# Fitting a minibinder to mouse acyl-coenzyme A thioesterase 9

A tyrosine on a helix marked the middle of the binding site on the target, a HotDog ACOT-type domain of mouse mitochondrial acyl-coenzyme A thioesterase 9. Both helices of an 85-residue minibinder gathered around its ring.

Target sequence: SYIEVLLPLGTDPELRDKYVTVQNTVRFGRILEDLDSLGVLVCYMHNHNHSTKMSPLSIVTVLVDKIDMCKHSLSPEQDIKFTGHVSWVGNTSMEVKMKMFQLHNDEKYWPVLDATFVMVARDSE

Starting binder: QVAIRFTFRGRLFILFMSRKAAEELIKLMKKDLELLKEANKKREKKGDDDEATKQIIRSNRILMQLMEALIEGYEKLKEEEEKNQ

Computed backbone of the complex, before any changes:
Amino acid sequence: SYIEVLLPLGTDPELRDKYVTVQNTVRFGRILEDLDSLGVLVCYMHNHNHSTKMSPLSIVTVLVDKIDMCKHSLSPEQDIKFTGHVSWVGNTSMEVKMKMFQLHNDEKYWPVLDATFVMVARDSE
Amino acid sequence: QVAIRFTFRGRLFILFMSRKAAEELIKLMKKDLELLKEANKKREKKGDDDEATKQIIRSNRILMQLMEALIEGYEKLKEEEEKNQ
């Protein structure tokens, strides 16, 4: 399944305080937390669409396989658009591809990061 | 298309999806939330403290928090739509 989530960093100053350092840079650790949470949500939705009606509800991140910083760096003052989808499915694992975009110039979103996570779906027992 | 505003761990997010997909997702999440609560209660009662069990409990808590936030966000969206009718 495909997911699109917006983090309104550009319009919410209180939100910016949680993501931006005193050096006016975006805290990457916060971004990684968001990617992990998005990956969990993507896997949950995929399991309902392509497996049993009672999906295995215990999912953990096993490996961050790849993170590519794109041409444009993360801006502390622009909304971030996250997208995510499952790109590969094994027996108990899933590869989740996620992308981050930010507004560039007018209102065109521009890629800033690509990430690939390997998530494990674990049975409840 | 709907925009579900939800707060997760003190941070505001907006999830975009069709009305139909949102209704189905929220319905499933309400049911699964109860199953997750029961599953974590059983694991906590069992008392295992190995790393695999700790990771499952942590992952379930993350998922439960996301479900609660999205359910709340969708309920607020519906309330706003009814208020404007």
């Amino acid at each position: 399944s495909y997911i699109e989530v917006l983090l309104p960093l550009g319009t919410d100053p209180e939100l910016r305080d949680k993501y931006v350092t005193v050096q006016n840079t975006v805290r990457f650790g916060r971004i990684l937390e968001d990617l992990d949470s998005l990956g969990v949500l993507v896997c949950y939705m995929h399991n309902h669409n392509h497996s049993t009606k009672m999906s295995p509800l215990s999912i953990v991140t096993v490996l961050v396989d790849k993170i590519d910083m794109c041409k444009h760096s993360l801006s502390p003052e622009q909304d971030i658009k996250f997208t995510g989808h499952v790109s590969w499915v094994g027996n108990t694992s899933m590869e989740v591809k996620m992308k981050m975009f930010q507004l560039h110039n007018d209102e065109k979103y521009w890629p800033v990061l690509d990430a690939t996570f390997v998530m494990v779906a674990r049975d409840s027992e | 298309q709907v925009a579900i505003r939800f707060t997760f761990r003190g941070r505001l997010f907006i999830l975009f999806m069709s009305r139909k997909a949102a209704e189905e997702l929220i319905k499933l999440m309400k049911k699964d939330l109860e199953l997750l609560k029961e599953a974590n209660k059983k694991r906590e009662k069992k008392g295992d403290d190995d790393e695999a069990t700790k990771q499952i409990i942590r992952s379930n808590r993350i998922l439960m928090q996301l479900m609660e936030a999205l359910i709340e966000g969708y309920e607020k969206l519906k309330e706003e739509e009814e208020k404007n009718q």

That tyrosine was target Tyr44. On one side, the binder's second strand paired with target Glu4 and Leu6. On the other, its helices reached target Leu57 to Ile59, Arg122 and Ser124.

All structures and changes in binding described here were computed predictions, and none was checked by experiment. Each variant carried mutations in the parent sequence, meaning the best binder up to that point.

## The paired strand and the flanking helices

The first variant combined L12K and L36Y, and predicted binding moved upward. On the binder's second strand, Leu12 had rested against target Pro8, whereas Lys12 formed a salt bridge with target Asp12. On the first helix, Tyr36 kept leucine's contact with target Leu57, added Pro56 and hydrogen-bonded to the Leu57 backbone. Tyrosine plausibly suited a surface offering both nonpolar side chains and exposed backbone, although the two mutations were not tested separately. Both entered the parent sequence.

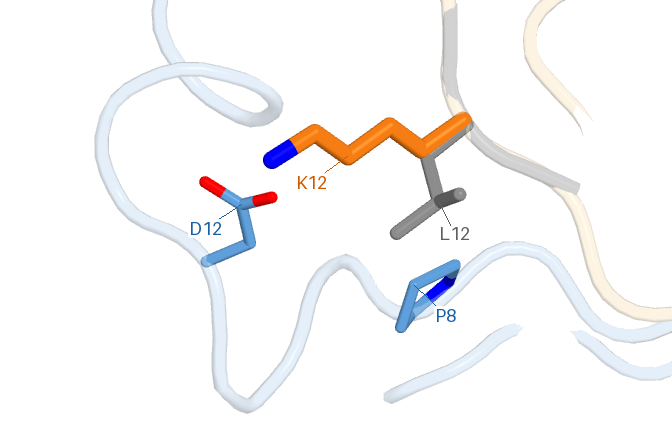
L12K beside target Pro8 and Asp12, with the old side chain in gray, the new one in orange and target residues in blue. Dashes in these pictures mark polar contacts in a single prediction; only those that persist from model to model count as bonds in the text.

The Y36F and L70D variant was set against this parent, and its predicted binding was far inferior. No reliable placement emerged, so its contacts were unknown. Phenylalanine lacks tyrosine's hydrogen-bonding hydroxyl, and aspartate put a charge where Leu70, on the second helix, had met target Leu41. Either could have been costly.

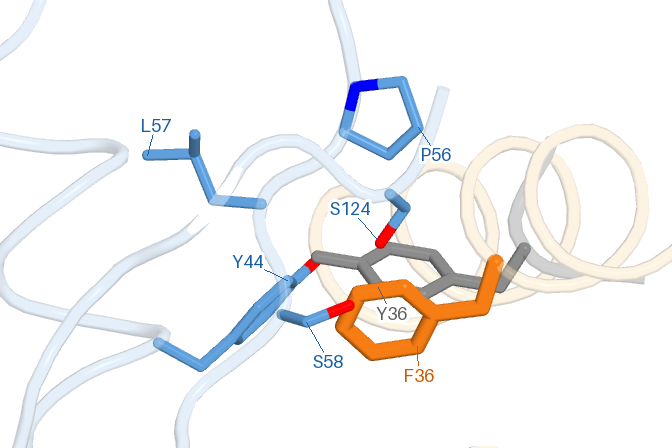
Y36F, laid onto the parent's pose, near target Tyr44, Pro56 and Leu57.

Under K27A, Y36L, R43K and I56K, the interface was predicted to become weaker. Binder Leu36 still touched target Leu57 but could not hydrogen-bond to it. Binder Arg43 had bonded to the backbone of target Asp123 and Ser124, while Lys43 only grazed Glu125, and binder Lys56 gave up isoleucine's packing against target Arg122. Position 27 made no lasting contact either way, so the other mutations were likelier causes.

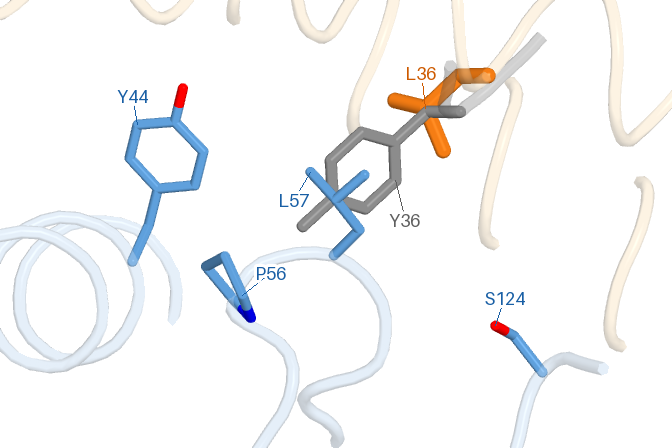
Y36L beside target Tyr44, Pro56, Leu57 and Ser124.

Versus the parent sequence, G10W, K12Q, L66F and L70V together were predicted to bind worse. The binder sat differently. Its loop residue Gly10 had made a backbone hydrogen bond to target Lys18, but the bulky Trp10 lay against target Val40, Leu41, Tyr44 and Pro56. Binder Gln12 turned toward target Tyr19 and Arg30, Phe66 met target Pro56, and Val70 lost target Leu41. The rearrangement obscured each mutation's share.

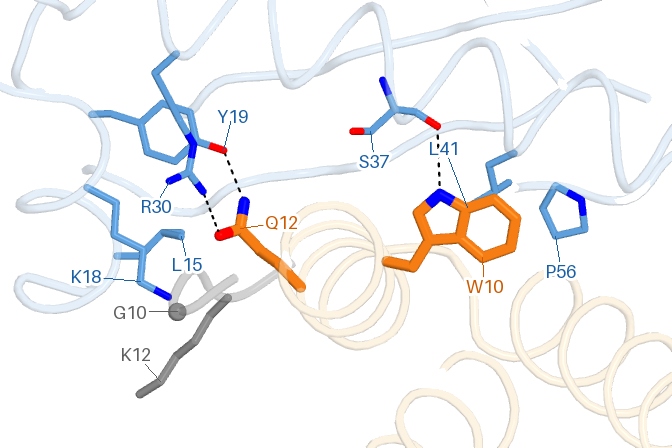
K12Q and G10W with target residues including Lys18, Tyr19, Arg30 and Leu41.

F8M with K12E was flagged as probably indistinguishable from the parent in modelled binding. On the first strand, Met8 only brushed target Ser37, where phenylalanine had packed, and Glu12 replaced the salt bridge to target Asp12 with a like-charge pairing. New contacts from binder Arg9 and Arg11 may have compensated, but the bridge appeared dispensable. The parent was retained.

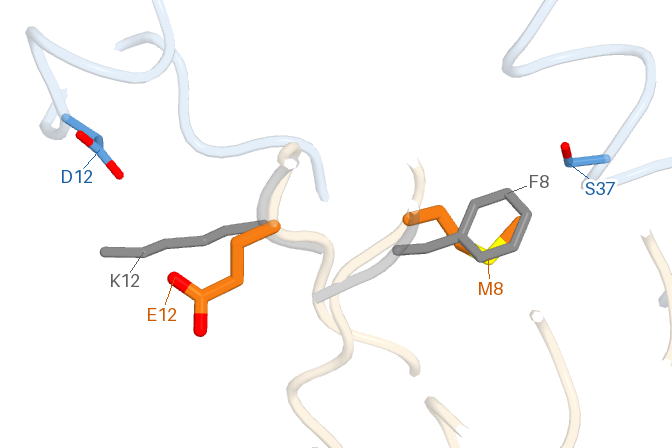
K12E and F8M beside target Asp12 and Ser37.

For F8L with I14T, predicted binding moved in neither direction. Binder Leu8 made little contact with target Ser37, which instead hydrogen-bonded to binder Arg9. Thr14 lost isoleucine's packing against target Leu6 but kept the backbone hydrogen bond, suggesting that strand pairing mattered more here than the side chain.

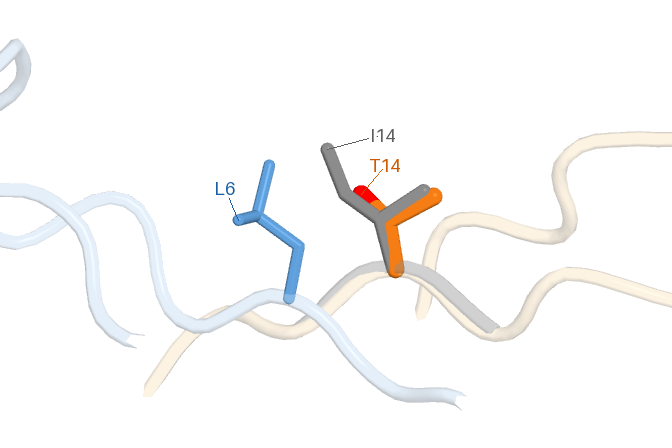
I14T beside target Leu6.

When the E23R and L28Q variant was compared with the parent, its computed binding was about the same. Both sites lay on the first helix, where position 23 stayed clear of the target. Leu28 had only skimmed target Tyr44 and His48, whereas Gln28 packed against His48 and hydrogen-bonded to it. The bond brought no evident gain, perhaps because it merely replaced bonds to water.

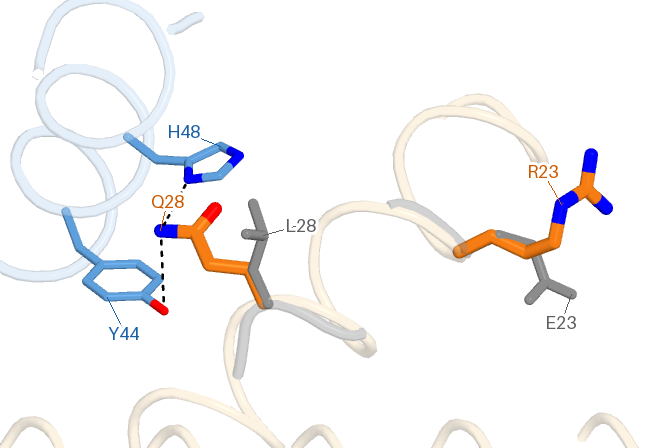
L28Q and E23R with target Tyr44 and His48.

## The strand edge around target Leu6

With G10Q, R11Y, Y36F and R43H, the interface was expected to become much weaker. Binder Arg11 had hydrogen-bonded to target Tyr19 and formed a salt bridge with Asp34. Tyr11 bonded to both without the charge, while binder Gln10 also met target Tyr19. The strand slid by two residues, so that binder Lys12 replaced Ile14 opposite target Leu6. On the first helix, Phe36 and His43 lost their predecessors' hydrogen bonds to target backbone, so the damage may have had several sources.

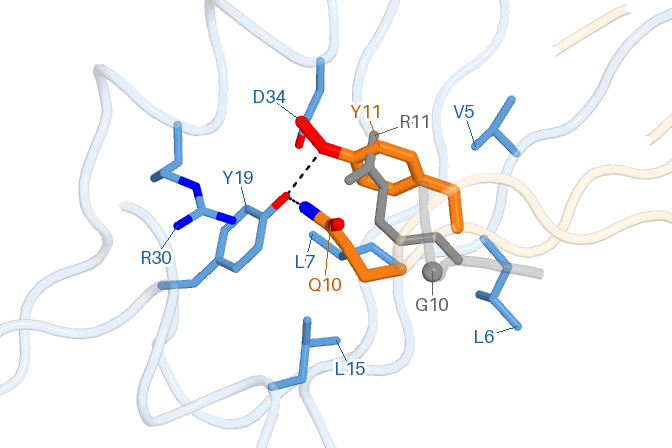
R11Y and G10Q, with the parent laid onto the new pose, near target Val5, Leu7, Tyr19 and Asp34.

Relative to the parent, K12L, F16Y, L25M and N60E were together predicted to bind far worse. The strand slipped again, pairing binder Leu12 with target Leu6, and binder Tyr16 with target Tyr2 instead of Glu4. Met25 lost most of leucine's contact with target Tyr44 and Met45, and Glu60 kept a hydrogen bond to target Ser58 but not Ser124. Leu12 had been compatible with the original pairing in the starting binder, so it could hardly explain the slip alone.

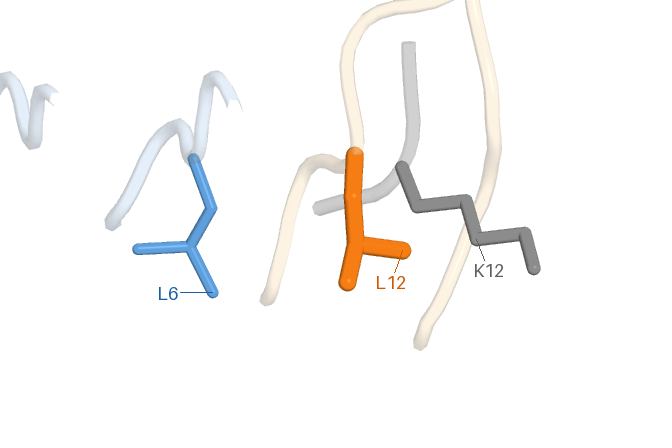
K12L beside target Leu6, with the parent laid onto the new pose.

K12F with A39S was marked as probably looser than the parent in the predictions. Binder Phe12 left target Asp12 to pair with Leu6 and lean on Pro8, and the pose shifted. On the first helix, Ser39 scarcely reached target Ser124, where alanine had packed. A hydrophobic residue at position 12 may have made the alternative strand pairing more accessible without forcing it.

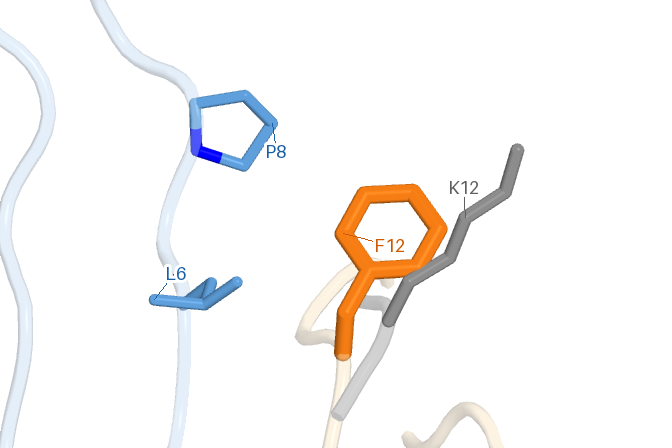
K12F beside target Leu6 and Pro8, with the parent laid onto the new pose.

For F16L with L35D, predicted binding stayed level. Binder Leu16 preserved phenylalanine's backbone bond to target Glu4 and its packing against Glu4 and Leu6. On the first helix, Asp35 touched target Pro56 as leucine had. Neither original side chain seemed essential, and the parent sequence stood.

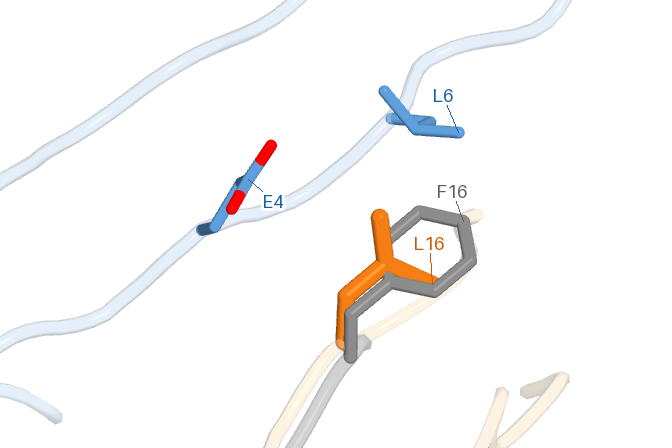
F16L beside target Glu4 and Leu6.

## The target's central helix and its neighbours

The L28S and Y36K variant was weighed against the parent, and its modelled binding was far inferior. Binder Ser28 gained hydrogen bonds to target Tyr44 and His48. Lys36 bonded to the backbone of target Pro56 but lost the ring's packing against Pro56 and Leu57, and nearby binder Leu35, Ala39 and Arg43 also lost contacts. Polar bonds apparently could not replace a well-seated ring.

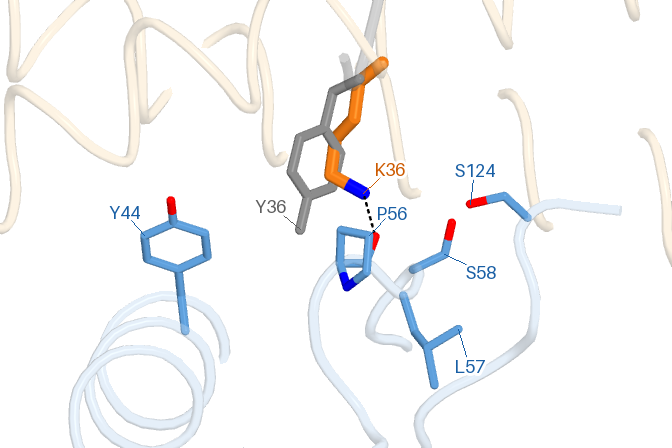
Y36K among target Tyr44, Pro56, Leu57, Ser58 and Ser124.

Under R11N, I14M, M29S and I62V, the computed interface became much weaker. Binder Asn11 hydrogen-bonded to target Tyr19 and Asp34 but could not form arginine's salt bridge. Met14 touched target Leu6 without the backbone bond, and Ser29 traded methionine's packing against target Tyr44 for a hydrogen bond. Position 62 remained marginal. Charge pairing, strand pairing and nonpolar contact all suffered together, so none could be singled out.

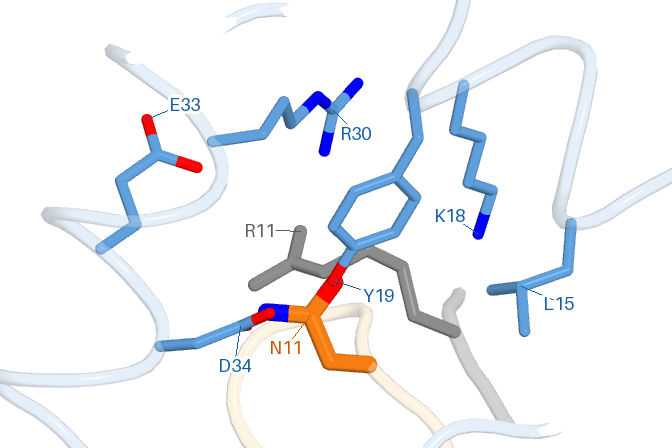
R11N near target Tyr19, Arg30, Glu33 and Asp34.

Versus the parent sequence, F16W, M29L, Q55E and L63A were expected to bind far worse. The complex could not be modelled with confidence, leaving no new contacts to explain the result. In the parent, Phe16 had lain against target Glu4 and Leu6, Gln55 against target Val60, and Met29 and Leu63 against target Tyr44. Poorer packing around that tyrosine was one possibility.

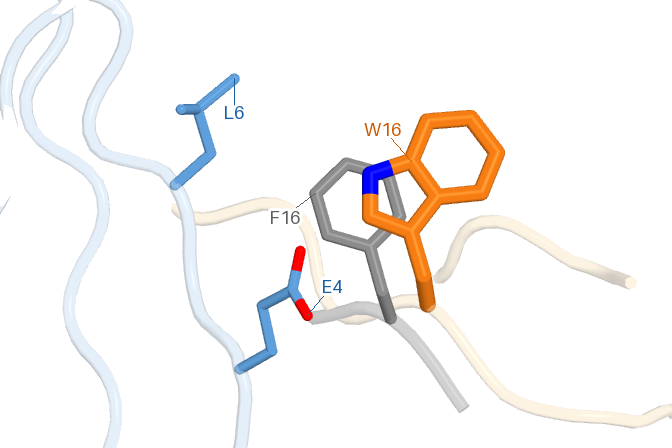
F16W, laid onto the parent's pose, beside target Glu4 and Leu6.

The combination of F8P, R11Y, S59T and N60H was flagged as probably much looser in predicted binding. Binder Pro8, a poor strand former, lost target Ser37, and Tyr11 exchanged the salt bridge to target Asp34 for hydrogen bonds to Arg30 and Glu33. On the second helix, Thr59 lost serine's bond to the backbone of target Ile59, and His60 lost asparagine's bonds to target Ser58 and Ser124. Binder Phe16 and Tyr36 also lost hydrogen bonds, suggesting widespread disturbance.

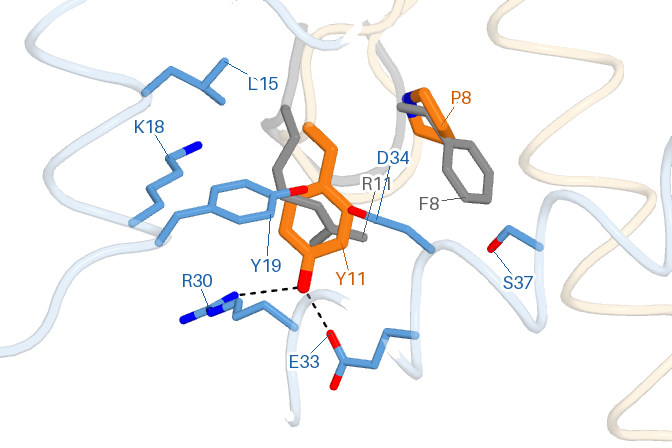
R11Y and F8P with target Tyr19, Arg30, Glu33, Asp34 and Ser37.

## The binder's second helix and the target's Arg122 segment

For S59A with L70I, predicted binding showed no clear movement. Binder Ala59 could not hydrogen-bond to target Ile59, which suggested that serine's bond was expendable. Ile70 maintained the nonpolar contact with target Leu41, now joined by binder Leu66. The parent was kept.

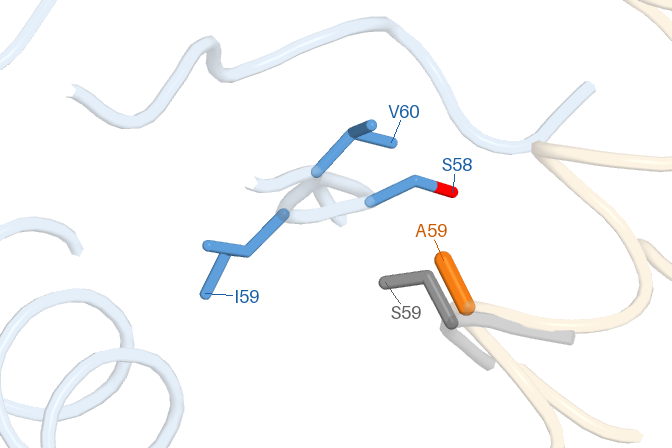
S59A beside target Ser58, Ile59 and Val60.

Set against the parent sequence, the Q55M and L70R variant had far inferior predicted binding. Its position on the target was too uncertain to interpret. Gln55 had touched target Val60, and Leu70 target Leu41. As with the earlier aspartate, a charge at position 70 probably suited that nonpolar patch poorly, although neither charged residue was tested alone.

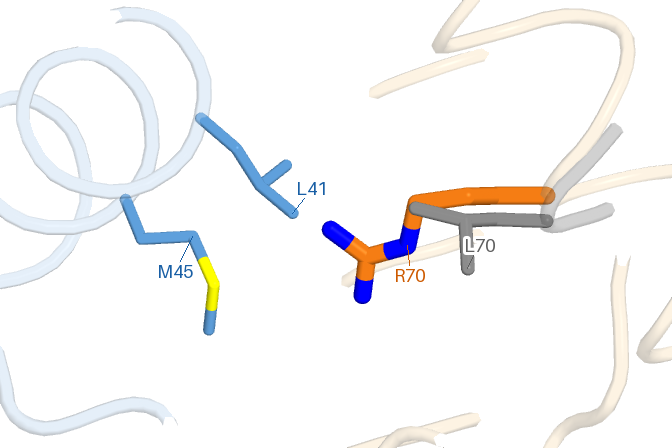
L70R near target Leu41 and Met45.

With Y36L, K42R, I56K and K83R, the interface was predicted to weaken. Binder Arg42 gained a salt bridge to target Glu125, and Lys56 left target Arg122 to bond with the Glu125 backbone. Position 83 stayed outside the interface. However, binder Leu36 retained only target Pro56, and binder Ala39 and Arg43 lost contacts. These losses seemed to outweigh the new polar bonds.

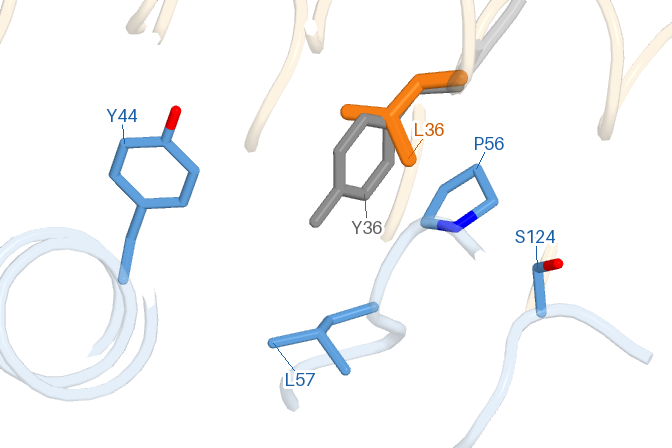
Y36L with target Tyr44, Pro56, Leu57 and Ser124.

Versus the parent, L35A, A52D, S59A and I62E were together predicted to bind better. Binder Ala52 had made no lasting contact, whereas Asp52 formed a salt bridge with target Arg122. Ala35 still touched target Pro56, Ala59 gave up the bond to target Ile59, and Glu62, replacing a marginal isoleucine, approached the like-charged target Asp36. The new bridge was a plausible source of the gain, but no variant isolated it. All four mutations were carried forward.

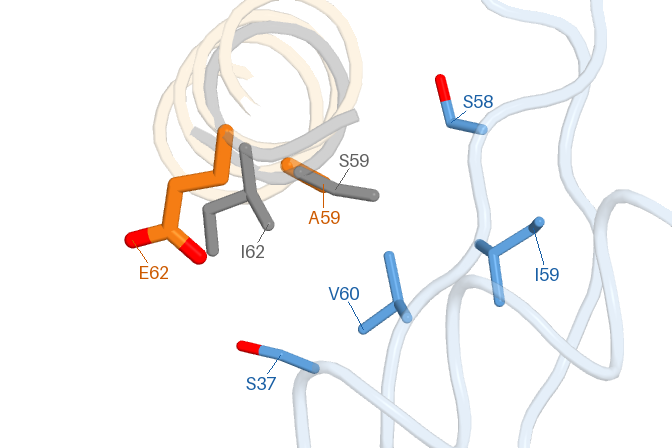
S59A and I62E with target Ser37, Ser58, Ile59 and Val60.

## The whole interface

That variant was the best overall. It carried L12K, L35A, L36Y, A52D, S59A and I62E, had a confidently modelled interface, and was predicted to bind far better than the starting design.

Final binder: QVAIRFTFRGRKFILFMSRKAAEELIKLMKKDLEAYKEANKKREKKGDDDEDTKQIIRANRELMQLMEALIEGYEKLKEEEEKNQ

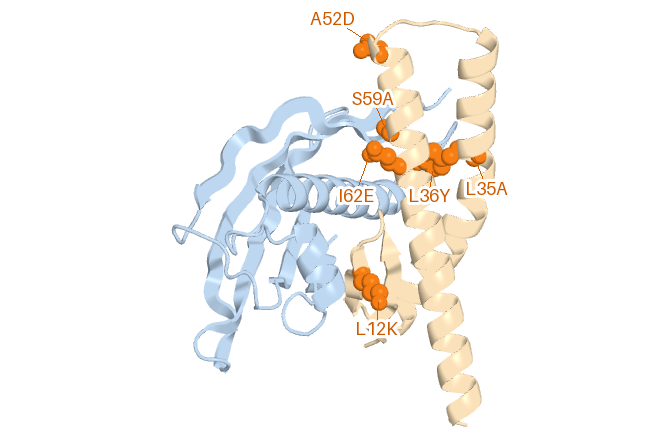
The final complex, with the target in pale blue, the binder in pale orange and side chains that differ from the start as orange spheres.

The predictions favored a binder whose strand held positions 14 and 16 opposite target Leu6 and Glu4, with arginine at 11 reaching target Tyr19 and Asp34. On the helices, they favored tyrosine at 36 against target Pro56 and Leu57, arginine at 43 for the backbone around target Ser124, and asparagine at 60 for target Ser58. Nonpolar side chains were preferred at binder positions 25, 29 and 63 around target Tyr44, as was leucine or isoleucine at 70 against target Leu41. Isoleucine at 56 and aspartate at 52 appeared to suit target Arg122. Because mutations always came in groups, each preference remained an inference.

Binder positions 8, 28, 35 and 59 tolerated some change, and extra hydrogen bonds did not reliably help. The predictions favored avoiding a charge at 70, replacement of the binder's Arg11 or Tyr36, smaller side chains at 29 and 63, and combinations that slid the strand out of register.